# Designing a minibinder against a DUF1737 domain

The surface this binder covers is built from the target's first few residues, the end of a helix with the loop that follows it, and a proline-rich tail. It offers acidic side chains, an exposed tryptophan, several prolines and some open backbone. The target is a bacterial DUF1737 domain-containing protein, and the binder is a 90-residue helical minibinder. Every structure and every outcome below is computed, and no experiment stands behind any of them.

Target sequence: MDSTRYPRYRVLTGPDDAAFCERVSEALELGYELHAGPALTTKDGLGYVAQAVVWPDGEPPLRP

Starting binder sequence: SLAEARILMLNQFERLQRFLNKAAGREMKPGDEVSDEVMAKLAAKPRFQRAMGLFRRAEERYGGELSSPEDKRTLAFFMRVQARFLAAVQ

A model of the two together, with the target as the first chain:
């Protein structure tokens, strides 16, 4: 088991799809907070999104 | 796995412990009682309200996977904190 911590600041990026939403949702379940709204662009004719999340206070969580 | 579930629960304990210590102005121990004053401060904080909700979800999913007496004692402590929190927001 890797005992290192997640970073305090993360920018999650990926295709604009349900899997990306699940990744953001998992960060929220860990206790991250959203920072700003998502950024959207087009990459190879497909939607591509970025969402910043920030650990609000204290040490970020340990990786399982 | 048990190792993964344990780490997820430890993360919840660590975050809640930090809230308790800041509100009490000292390191809270599993045998301590949270005073009405400390609980009133905590219950008013949106981030603590959210942390208690995340703890409740994690406990429901992973709390039963804790095996060591120490981890079970720590879990019981934070479940008492949750009971006090729920009483404070009623």
């Amino acid at each position: 088991m890797d005992s290192t911590r997640y970073p305090r600041y993360r920018v999650l990026t990926g295709p604009d799809d349900a899997a990306f939403c699940e990744r953001v949702s998992e960060a929220l379940e860990l206790g991250y907070e959203l920072h700003a709204g998502p950024a959207l662009t087009t990459k190879d004719g497909l939607g591509y999104v970025a969402q910043a999340v920030v650990w609000p206070d204290g040490e970020p969580p340990l990786r399982p | 796995s048990l190792a993964e579930a344990r780490i997820l629960m430890l993360n919840q304990f660590e975050r809640l412990q930090r809230f308790l210590n800041k509100a009490a102005g000292r390191e809270m121990k599993p045998g301590d009682e949270v005073s009405d004053e400390v609980m009133a401060k905590l219950a008013a904080k949106p981030r603590f309200q959210r942390a208690m909700g995340l703890f409740r979800r994690a406990e429901e999913r992973y709390g039963g996977e804790l095996s060591s007496p120490e981890d079970k004692r720590t879990l019981a402590f934070f479940m008492r904190v949750q009971a006090r929190f729920l009483a404070a927001v009623q």

In the starting model, binder helix 1 runs along the target's tail and tryptophan loop, while helix 3 faces the acidic residues Glu29 and Glu33. The starting design is the first template. Each trial changes the current template, which is replaced only when a variant is predicted to be better.

## 1. Arg15Gln

Q: Binder Arg15, on helix 1, hydrogen-bonds to the backbone of target Leu30 and packs against target Trp55. What happens with the change Arg15Gln?

A: Predicted affinity is lower, so the template stays as it is. Gln15 still packs on Trp55, but the hydrogen bond to Leu30 is gone, and the unchanged binder Lys22 loses its salt bridge with target Asp57. The likely reason is this loss of polar contacts, as glutamine is shorter than arginine and carries no charge.

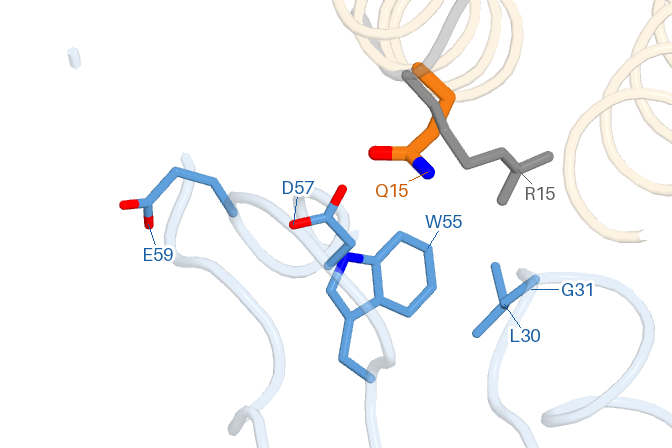
Arg15Gln, with the old side chain in gray, the new one in orange and target residues Leu30, Gly31, Trp55, Asp57 and Glu59 in blue. The close-ups each come from a single predicted structure, whose polar contacts are dashed; the text goes by what most predictions agree on, which may be fewer bonds.

## 2. Glu4Gln/Gln12Trp

Q: Binder Glu4, near the start of helix 1, rests against target Pro64. Gln12, on the same helix, only grazes target Glu29. How does the pair Glu4Gln/Gln12Trp fare?

A: The pair is computed to be unfavorable, and neither change is kept. The model settles on no reliable placement for Gln4 or Trp12, so there are no new contacts to read. One possibility is that bulky tryptophan fits poorly where glutamine made only light contact, but the two changes are not separated.

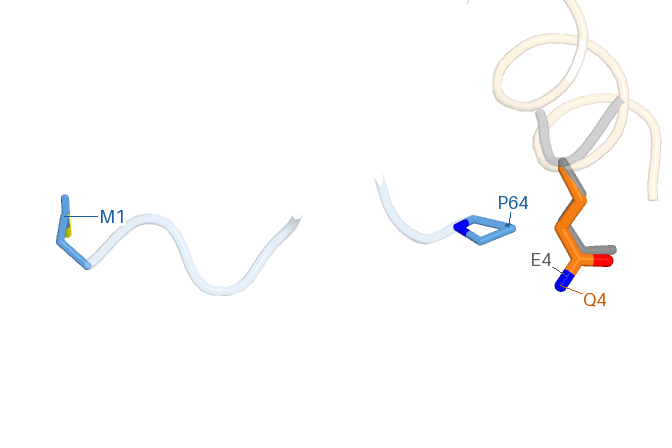
Glu4Gln, drawn with target residues Met1 and Pro64.

## 3. Glu4Tyr/Arg57His

Q: Glu4 still rests on target Pro64, and binder Arg57, on helix 3, forms a salt bridge with target Glu29. What does Glu4Tyr/Arg57His do?

A: The pair is predicted to destabilize the complex strongly, and the template is unchanged. Neither new side chain has a trustworthy position. Histidine is shorter than arginine and often uncharged, so a weaker pull on Glu29 may contribute, though Tyr4 could be at fault as well.

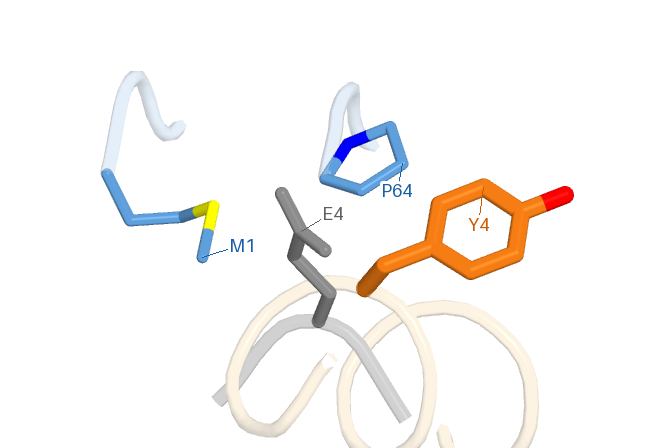
Glu4Tyr, laid onto the earlier design's pose, with target residues Met1 and Pro64.

## 4. Ile7Lys

Q: Binder Ile7, on helix 1, packs against target Leu62 and Pro64. What follows from Ile7Lys?

A: The modelled interface deteriorates sharply, and isoleucine stays. No dependable pose emerges for Lys7. The probable reason is polarity: a charged side chain is a poor substitute for a greasy one beside leucine and proline.

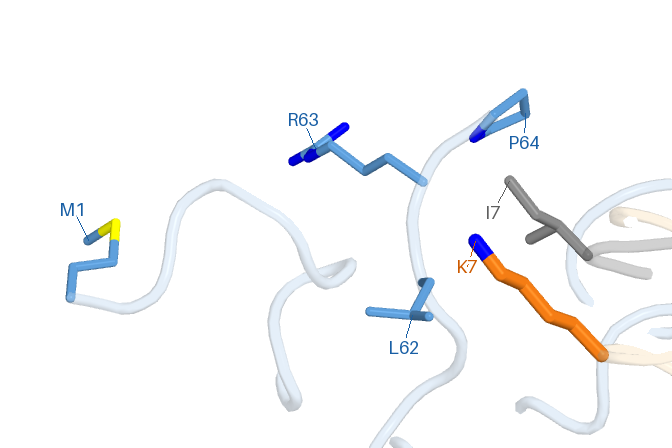
Ile7Lys, with target residues Met1, Leu62, Arg63 and Pro64.

## 5. Arg15Gln/Leu54Arg

Q: Arg15 contacts the Leu30 backbone and Trp55 of the target, and binder Leu54, on helix 3, packs on target Glu29. What does Arg15Gln/Leu54Arg bring?

A: The modelled interface improves, and both changes are carried into the new template. Gln15 now keeps the hydrogen bond to the Leu30 backbone as well as the packing on Trp55. Arg54 packs on Glu29 and Gly31. Nearby, binder Arg50 gives up hydrogen bonds to the backbone of Leu28 and Gly31 but gains a salt bridge with Glu33, while Arg47 loses its packing on Pro56. Positive charge beside an acidic patch is a plausible benefit. Since Arg15Gln alone scored lower in the starting design, its effect seems to depend on its surroundings.

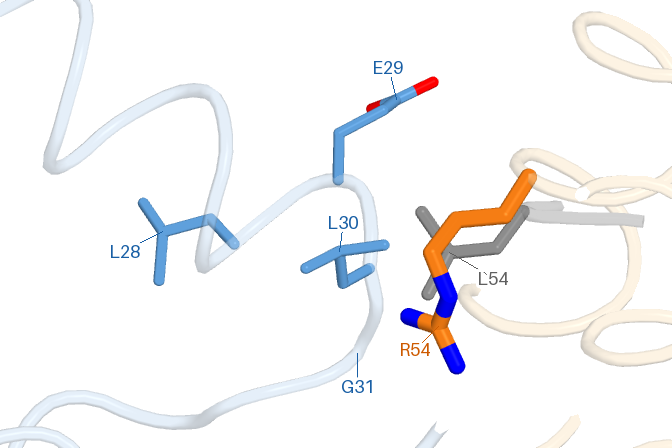
Leu54Arg, with target residues Leu28, Glu29, Leu30 and Gly31.

## 6. Arg54Asp

Q: Arg54 now packs on target Glu29 and Gly31. What if its charge is reversed, with Arg54Asp?

A: This single change is computed to be highly unfavorable, and Arg54 remains. Asp54 has no pose that can be trusted. The likely cause is repulsion, since aspartate would put a negative charge close to Glu29.

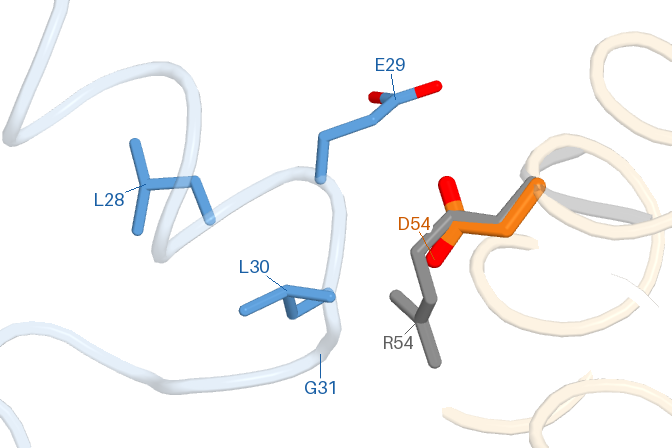
Arg54Asp, laid onto the earlier design's pose, with target residues Leu28, Glu29, Leu30 and Gly31.

## 7. Arg18Asn/Gln82Leu

Q: Binder Arg18, on helix 1, forms a salt bridge with target Asp57 and packs on Gly58. Gln82, on helix 4, has no lasting contact with the target. How does Arg18Asn/Gln82Leu do?

A: Predicted affinity is higher, and both changes join the template. Asn18 replaces the salt bridge with a hydrogen bond to Asp57, Leu82 still makes no steady contact, and Arg47 now packs on Glu33. Asparagine is smaller yet still polar enough to serve Asp57, which may be sufficient here. How much each change contributes is unknown.

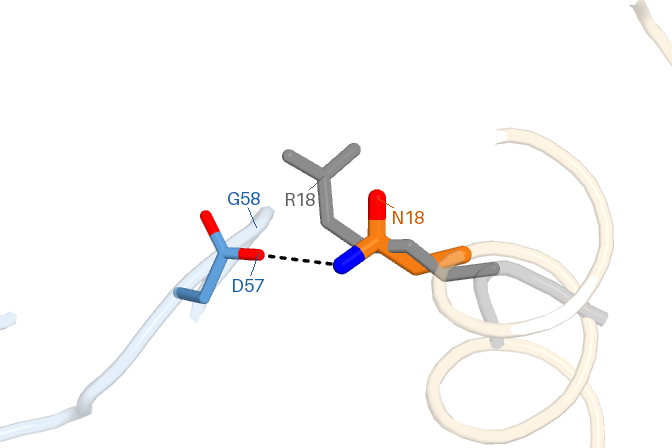
Arg18Asn, with target residues Asp57 and Gly58.

## 8. Gln15Arg

Q: Gln15 hydrogen-bonds to the Leu30 backbone and packs on Trp55. What does restoring the original residue, Gln15Arg, do in this template?

A: The modelled interaction gets much weaker, so glutamine stays. Arg15 keeps its packing on Trp55 but exchanges the bond to the Leu30 backbone for one to the backbone of Asp57. Losing the Leu30 contact may matter, yet a swap of one hydrogen bond for another does not account for so large a drop.

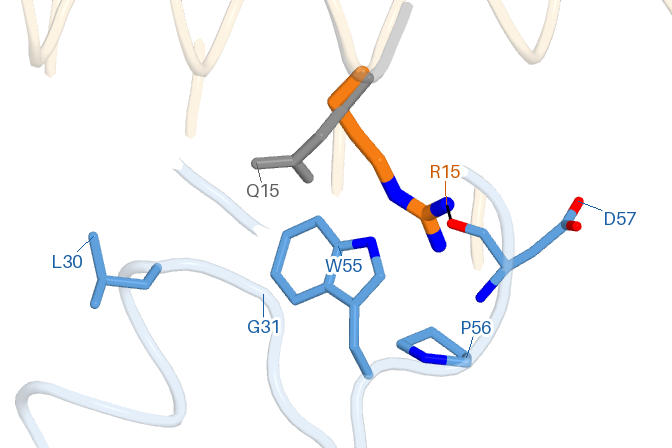
Gln15Arg, with target residues Leu30, Gly31, Trp55, Pro56 and Asp57.

## 9. Gln15Arg/Asn18Arg

Q: Gln15 touches Leu30 and Trp55, and Asn18 hydrogen-bonds to Asp57. What happens when both return to arginine, as Gln15Arg/Asn18Arg?

A: The pair is predicted to destabilize the complex by a wide margin, and the template holds. Neither arginine is placed with confidence. Two long, positively charged side chains one helical turn apart may crowd and repel each other, but the model gives no contacts to test that idea.

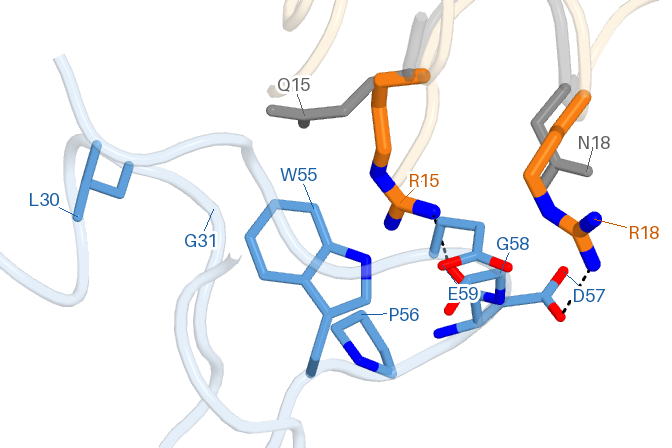
Gln15Arg and Asn18Arg, with target residues Leu30, Gly31, Trp55, Pro56, Asp57, Gly58 and Glu59.

## 10. Lys22Leu

Q: Binder Lys22, further along helix 1, forms a salt bridge with target Asp57. What is the effect of Lys22Leu?

A: Predicted affinity is far lower, and lysine stays. Leu22 finds no steady partner on the target, and Asn18 loses its hydrogen bond to Asp57. Arg47 picks up a salt bridge with Asp57, which evidently does not make up the difference. The simplest reading is that uncharged leucine cannot pair with an aspartate.

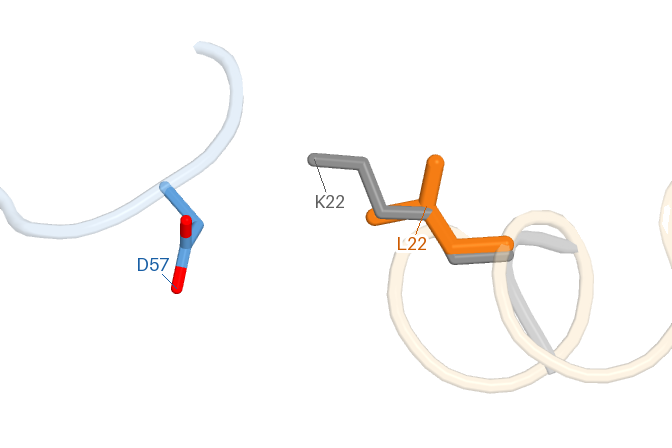
Lys22Leu, with target residue Asp57.

## 11. Gln15Leu/Arg57Lys

Q: Gln15 holds the Leu30 backbone and packs on Trp55, while Arg57 pairs with Glu29. What does Gln15Leu/Arg57Lys change?

A: The modelled interface deteriorates badly, and neither change is adopted. Leu15 makes only slight contact with Trp55, Lys57 keeps the salt bridge with Glu29, and Arg54 no longer packs on Gly31. Leucine's side chain cannot hydrogen-bond, which would explain the lost link to Leu30, although the shares of the two changes remain unresolved.

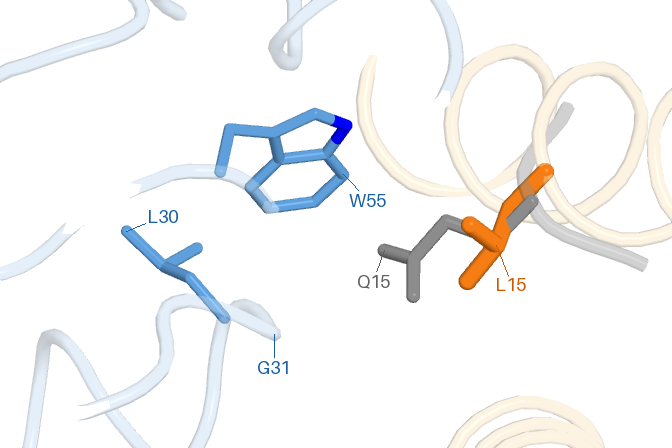
Gln15Leu, with target residues Leu30, Gly31 and Trp55.

## 12. Ala58His

Q: Binder Ala58, on helix 3, has no steady contact with the target. What does Ala58His do?

A: The change is computed to be favorable, and His58 enters the template. The new side chain packs on target Glu29. Histidine's larger, polar ring probably reaches an acidic neighbor that small alanine leaves untouched.

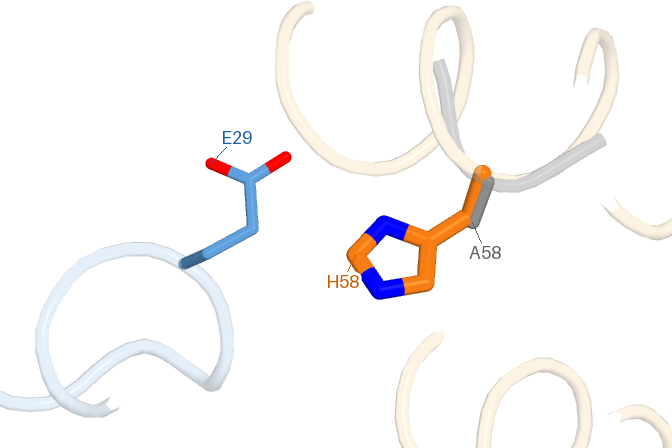
Ala58His, with target residue Glu29.

## 13. Gln15Ser/Arg47Glu

Q: Gln15 makes its usual contacts with Leu30 and Trp55. Arg47, on helix 3, forms a salt bridge with target Glu33 and packs on both Glu33 and Pro56. How does Gln15Ser/Arg47Glu fare?

A: The modelled interaction gets much weaker, and the template is kept. Both new residues lack steady contacts. Serine is short, and Glu47 would face Glu33 with like charge, so either change could plausibly do harm.

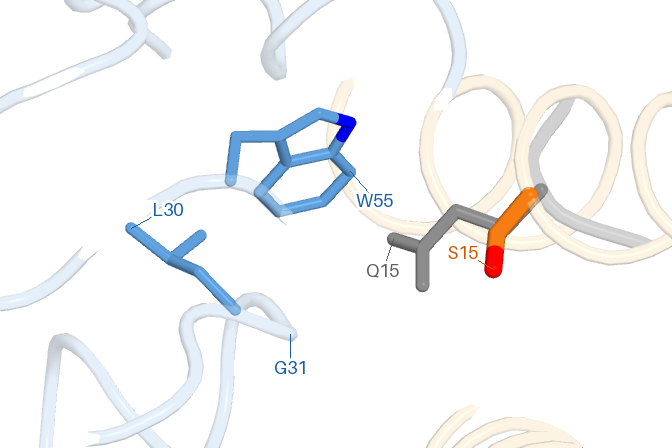
Gln15Ser, with target residues Leu30, Gly31 and Trp55.

## 14. Gln12His/His58Thr

Q: Gln12 lightly brushes target Glu29 and Leu30, and His58 packs on Glu29. What comes of Gln12His/His58Thr?

A: The pair is predicted to destabilize the complex severely, so both original residues stay. Neither His12 nor Thr58 keeps a lasting target contact. Threonine is smaller than histidine, which may be why the packing on Glu29 disappears, but the blame cannot be divided.

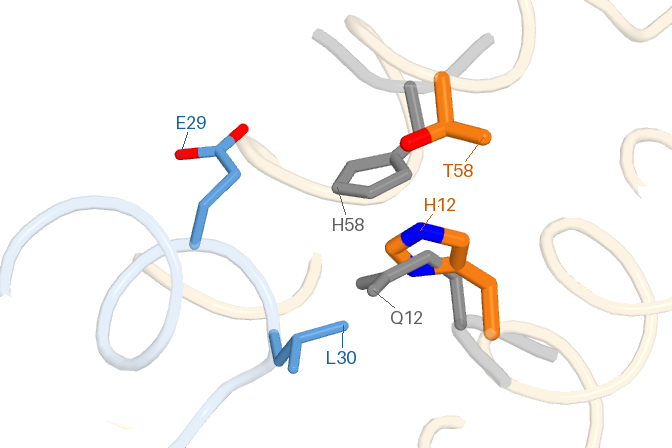
Gln12His and His58Thr, with target residues Glu29 and Leu30.

## 15. Ala3Glu

Q: Binder Ala3, near the start of helix 1, has no steady target contact. What does Ala3Glu do?

A: Predicted affinity falls steeply, and alanine stays. Glu3 touches nothing on the target consistently, while His58, on another helix, loses its packing on Glu29. The contacts do not explain why a change here costs so much.

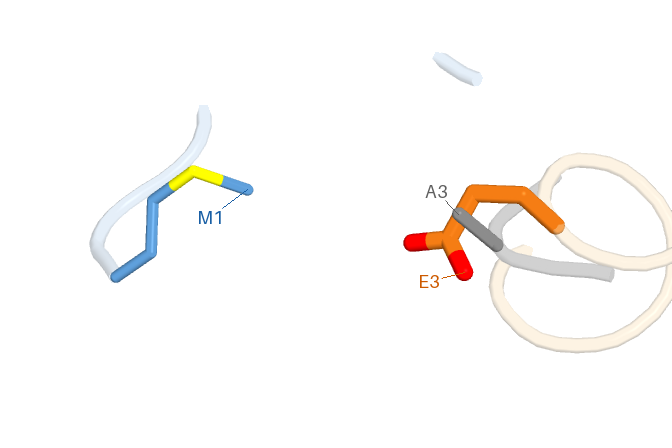
Ala3Glu, with target residue Met1.

## 16. Gln17Arg/Arg84Glu

Q: Binder Gln17, on helix 1, and Arg84, on helix 4, both lack steady target contacts. What does Gln17Arg/Arg84Glu do?

A: Predicted affinity is essentially unchanged, and the template is left alone. Neither new residue gains a steady contact. Changes in charge that stay clear of the target may simply have little to act on.

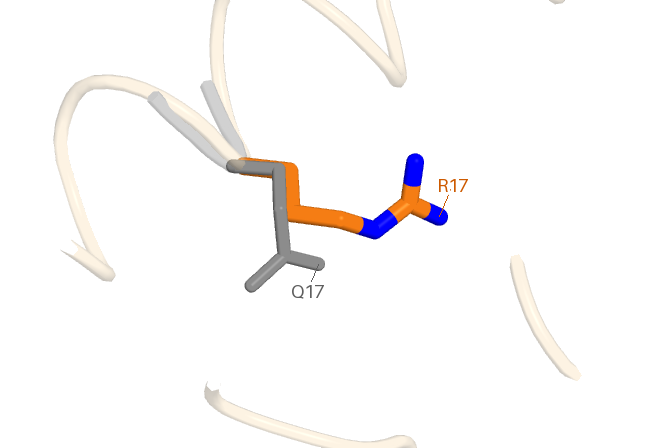
Gln17Arg, where no target residue is close enough to be drawn.

## 17. Ile7Met/Lys22Arg

Q: Ile7 packs on Leu62 and Pro64, and Lys22 pairs with Asp57. Both replacements in Ile7Met/Lys22Arg are close relatives of the originals. What is the outcome?

A: The pair is computed to be strongly unfavorable, and the template stands. Met7 still packs on Leu62 and Pro64, and Arg22 still pairs with Asp57. The visible loss is Asn18's hydrogen bond to Asp57, which seems too little to explain the result.

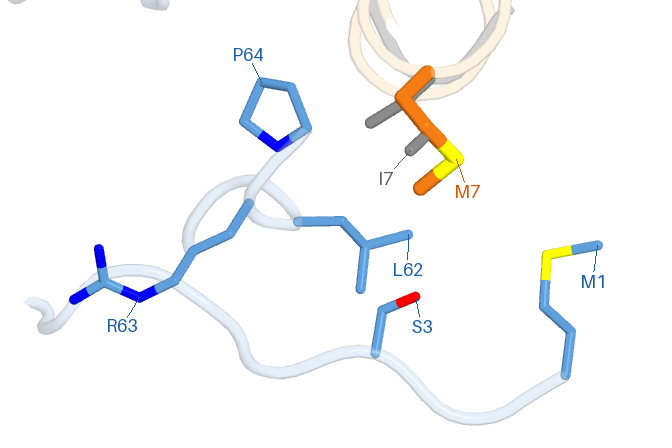
Ile7Met, with target residues Met1, Ser3, Leu62, Arg63 and Pro64.

## 18. Leu8Val

Q: Binder Leu8, on helix 1, packs on target Pro64. What does Leu8Val do?

A: The modelled interface deteriorates greatly, and leucine stays. Val8 makes only faint contact with Leu30. Gln15 loses its hydrogen bond to the Leu30 backbone, and His58 its packing on Glu29. Valine is shorter than leucine and probably cannot fill the same space.

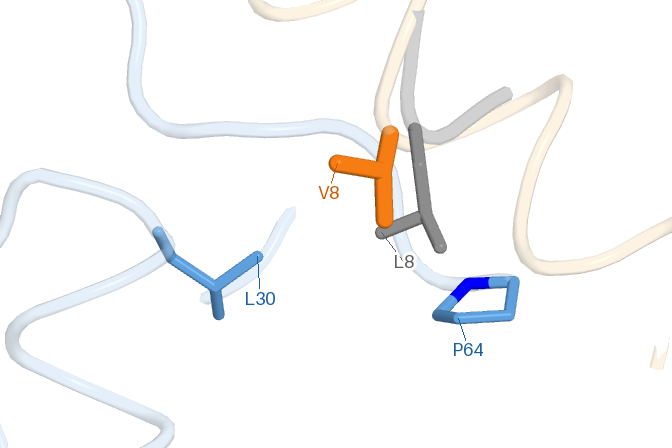
Leu8Val, with target residues Leu30 and Pro64.

## 19. Glu4Lys/His58Leu

Q: Glu4 packs on Pro64, and His58 packs on Glu29. How does Glu4Lys/His58Leu compare?

A: Predicted affinity is lower, and neither change is kept. Lys4 and Leu58 retain only marginal contact with Pro64 and Glu29. Leucine lacks histidine's polarity beside an acidic residue, which may contribute, but the pair does not show which change matters more.

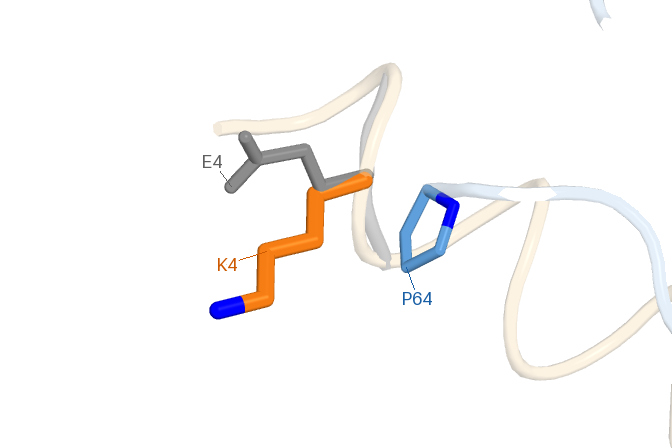
Glu4Lys, with target residue Pro64.

## The best design

Q: Which design stands at the end?

A: It is the template from trial 12, which carries Arg15Gln, Arg18Asn, Leu54Arg, Ala58His and Gln82Leu. Its predicted affinity is far higher than that of the starting design.

Final binder sequence: SLAEARILMLNQFEQLQNFLNKAAGREMKPGDEVSDEVMAKLAAKPRFQRAMGRFRRHEERYGGELSSPEDKRTLAFFMRVLARFLAAVQ

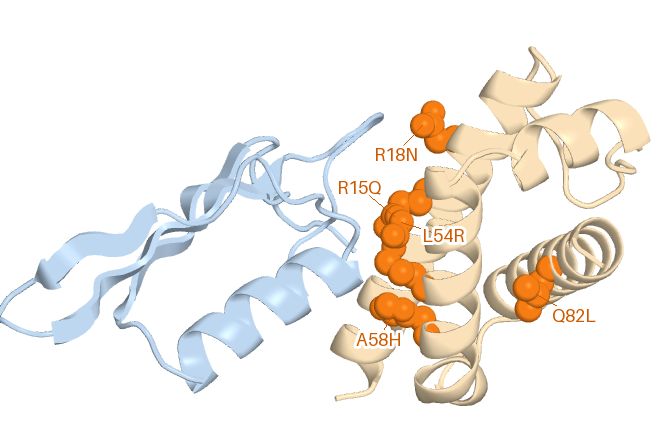
The whole final complex, with the target in pale blue, the binder in pale orange and the side chains that differ from the start as orange spheres.

## What this target wants from a binder

Q: Which positions carry the interface, and what should each hold?

A: The predictions favor a greasy edge on helix 1 against the target's tail. Ile7 should not become lysine, and Leu8 should not shrink to valine. Glu4 is best left alone, although its replacements were tried only in pairs.

Facing the target's acidic residues, they favor positive or polar side chains. Lys22 suits Asp57, and leucine there is costly. Arg54 suits the area around Glu29, where aspartate is strongly disfavored. His58 helps beside the same residue. Arg47 and Arg57 also look worth keeping, but the evidence comes from paired changes.

Position 15 depends on context. Glutamine does worse than arginine in the starting design, yet much better once the later changes are in place. Asn18 arrives with Leu82, so its own value is uncertain.

Q: What is best avoided?

A: The predictions speak against negative charge near Glu29, greasy residues opposite Asp57, and charge against the proline-rich tail at position 7. They also advise caution with seemingly harmless changes: Ala3Glu scores badly without touching the target, and the mild pair Ile7Met/Lys22Arg does too, for reasons the contacts do not reveal.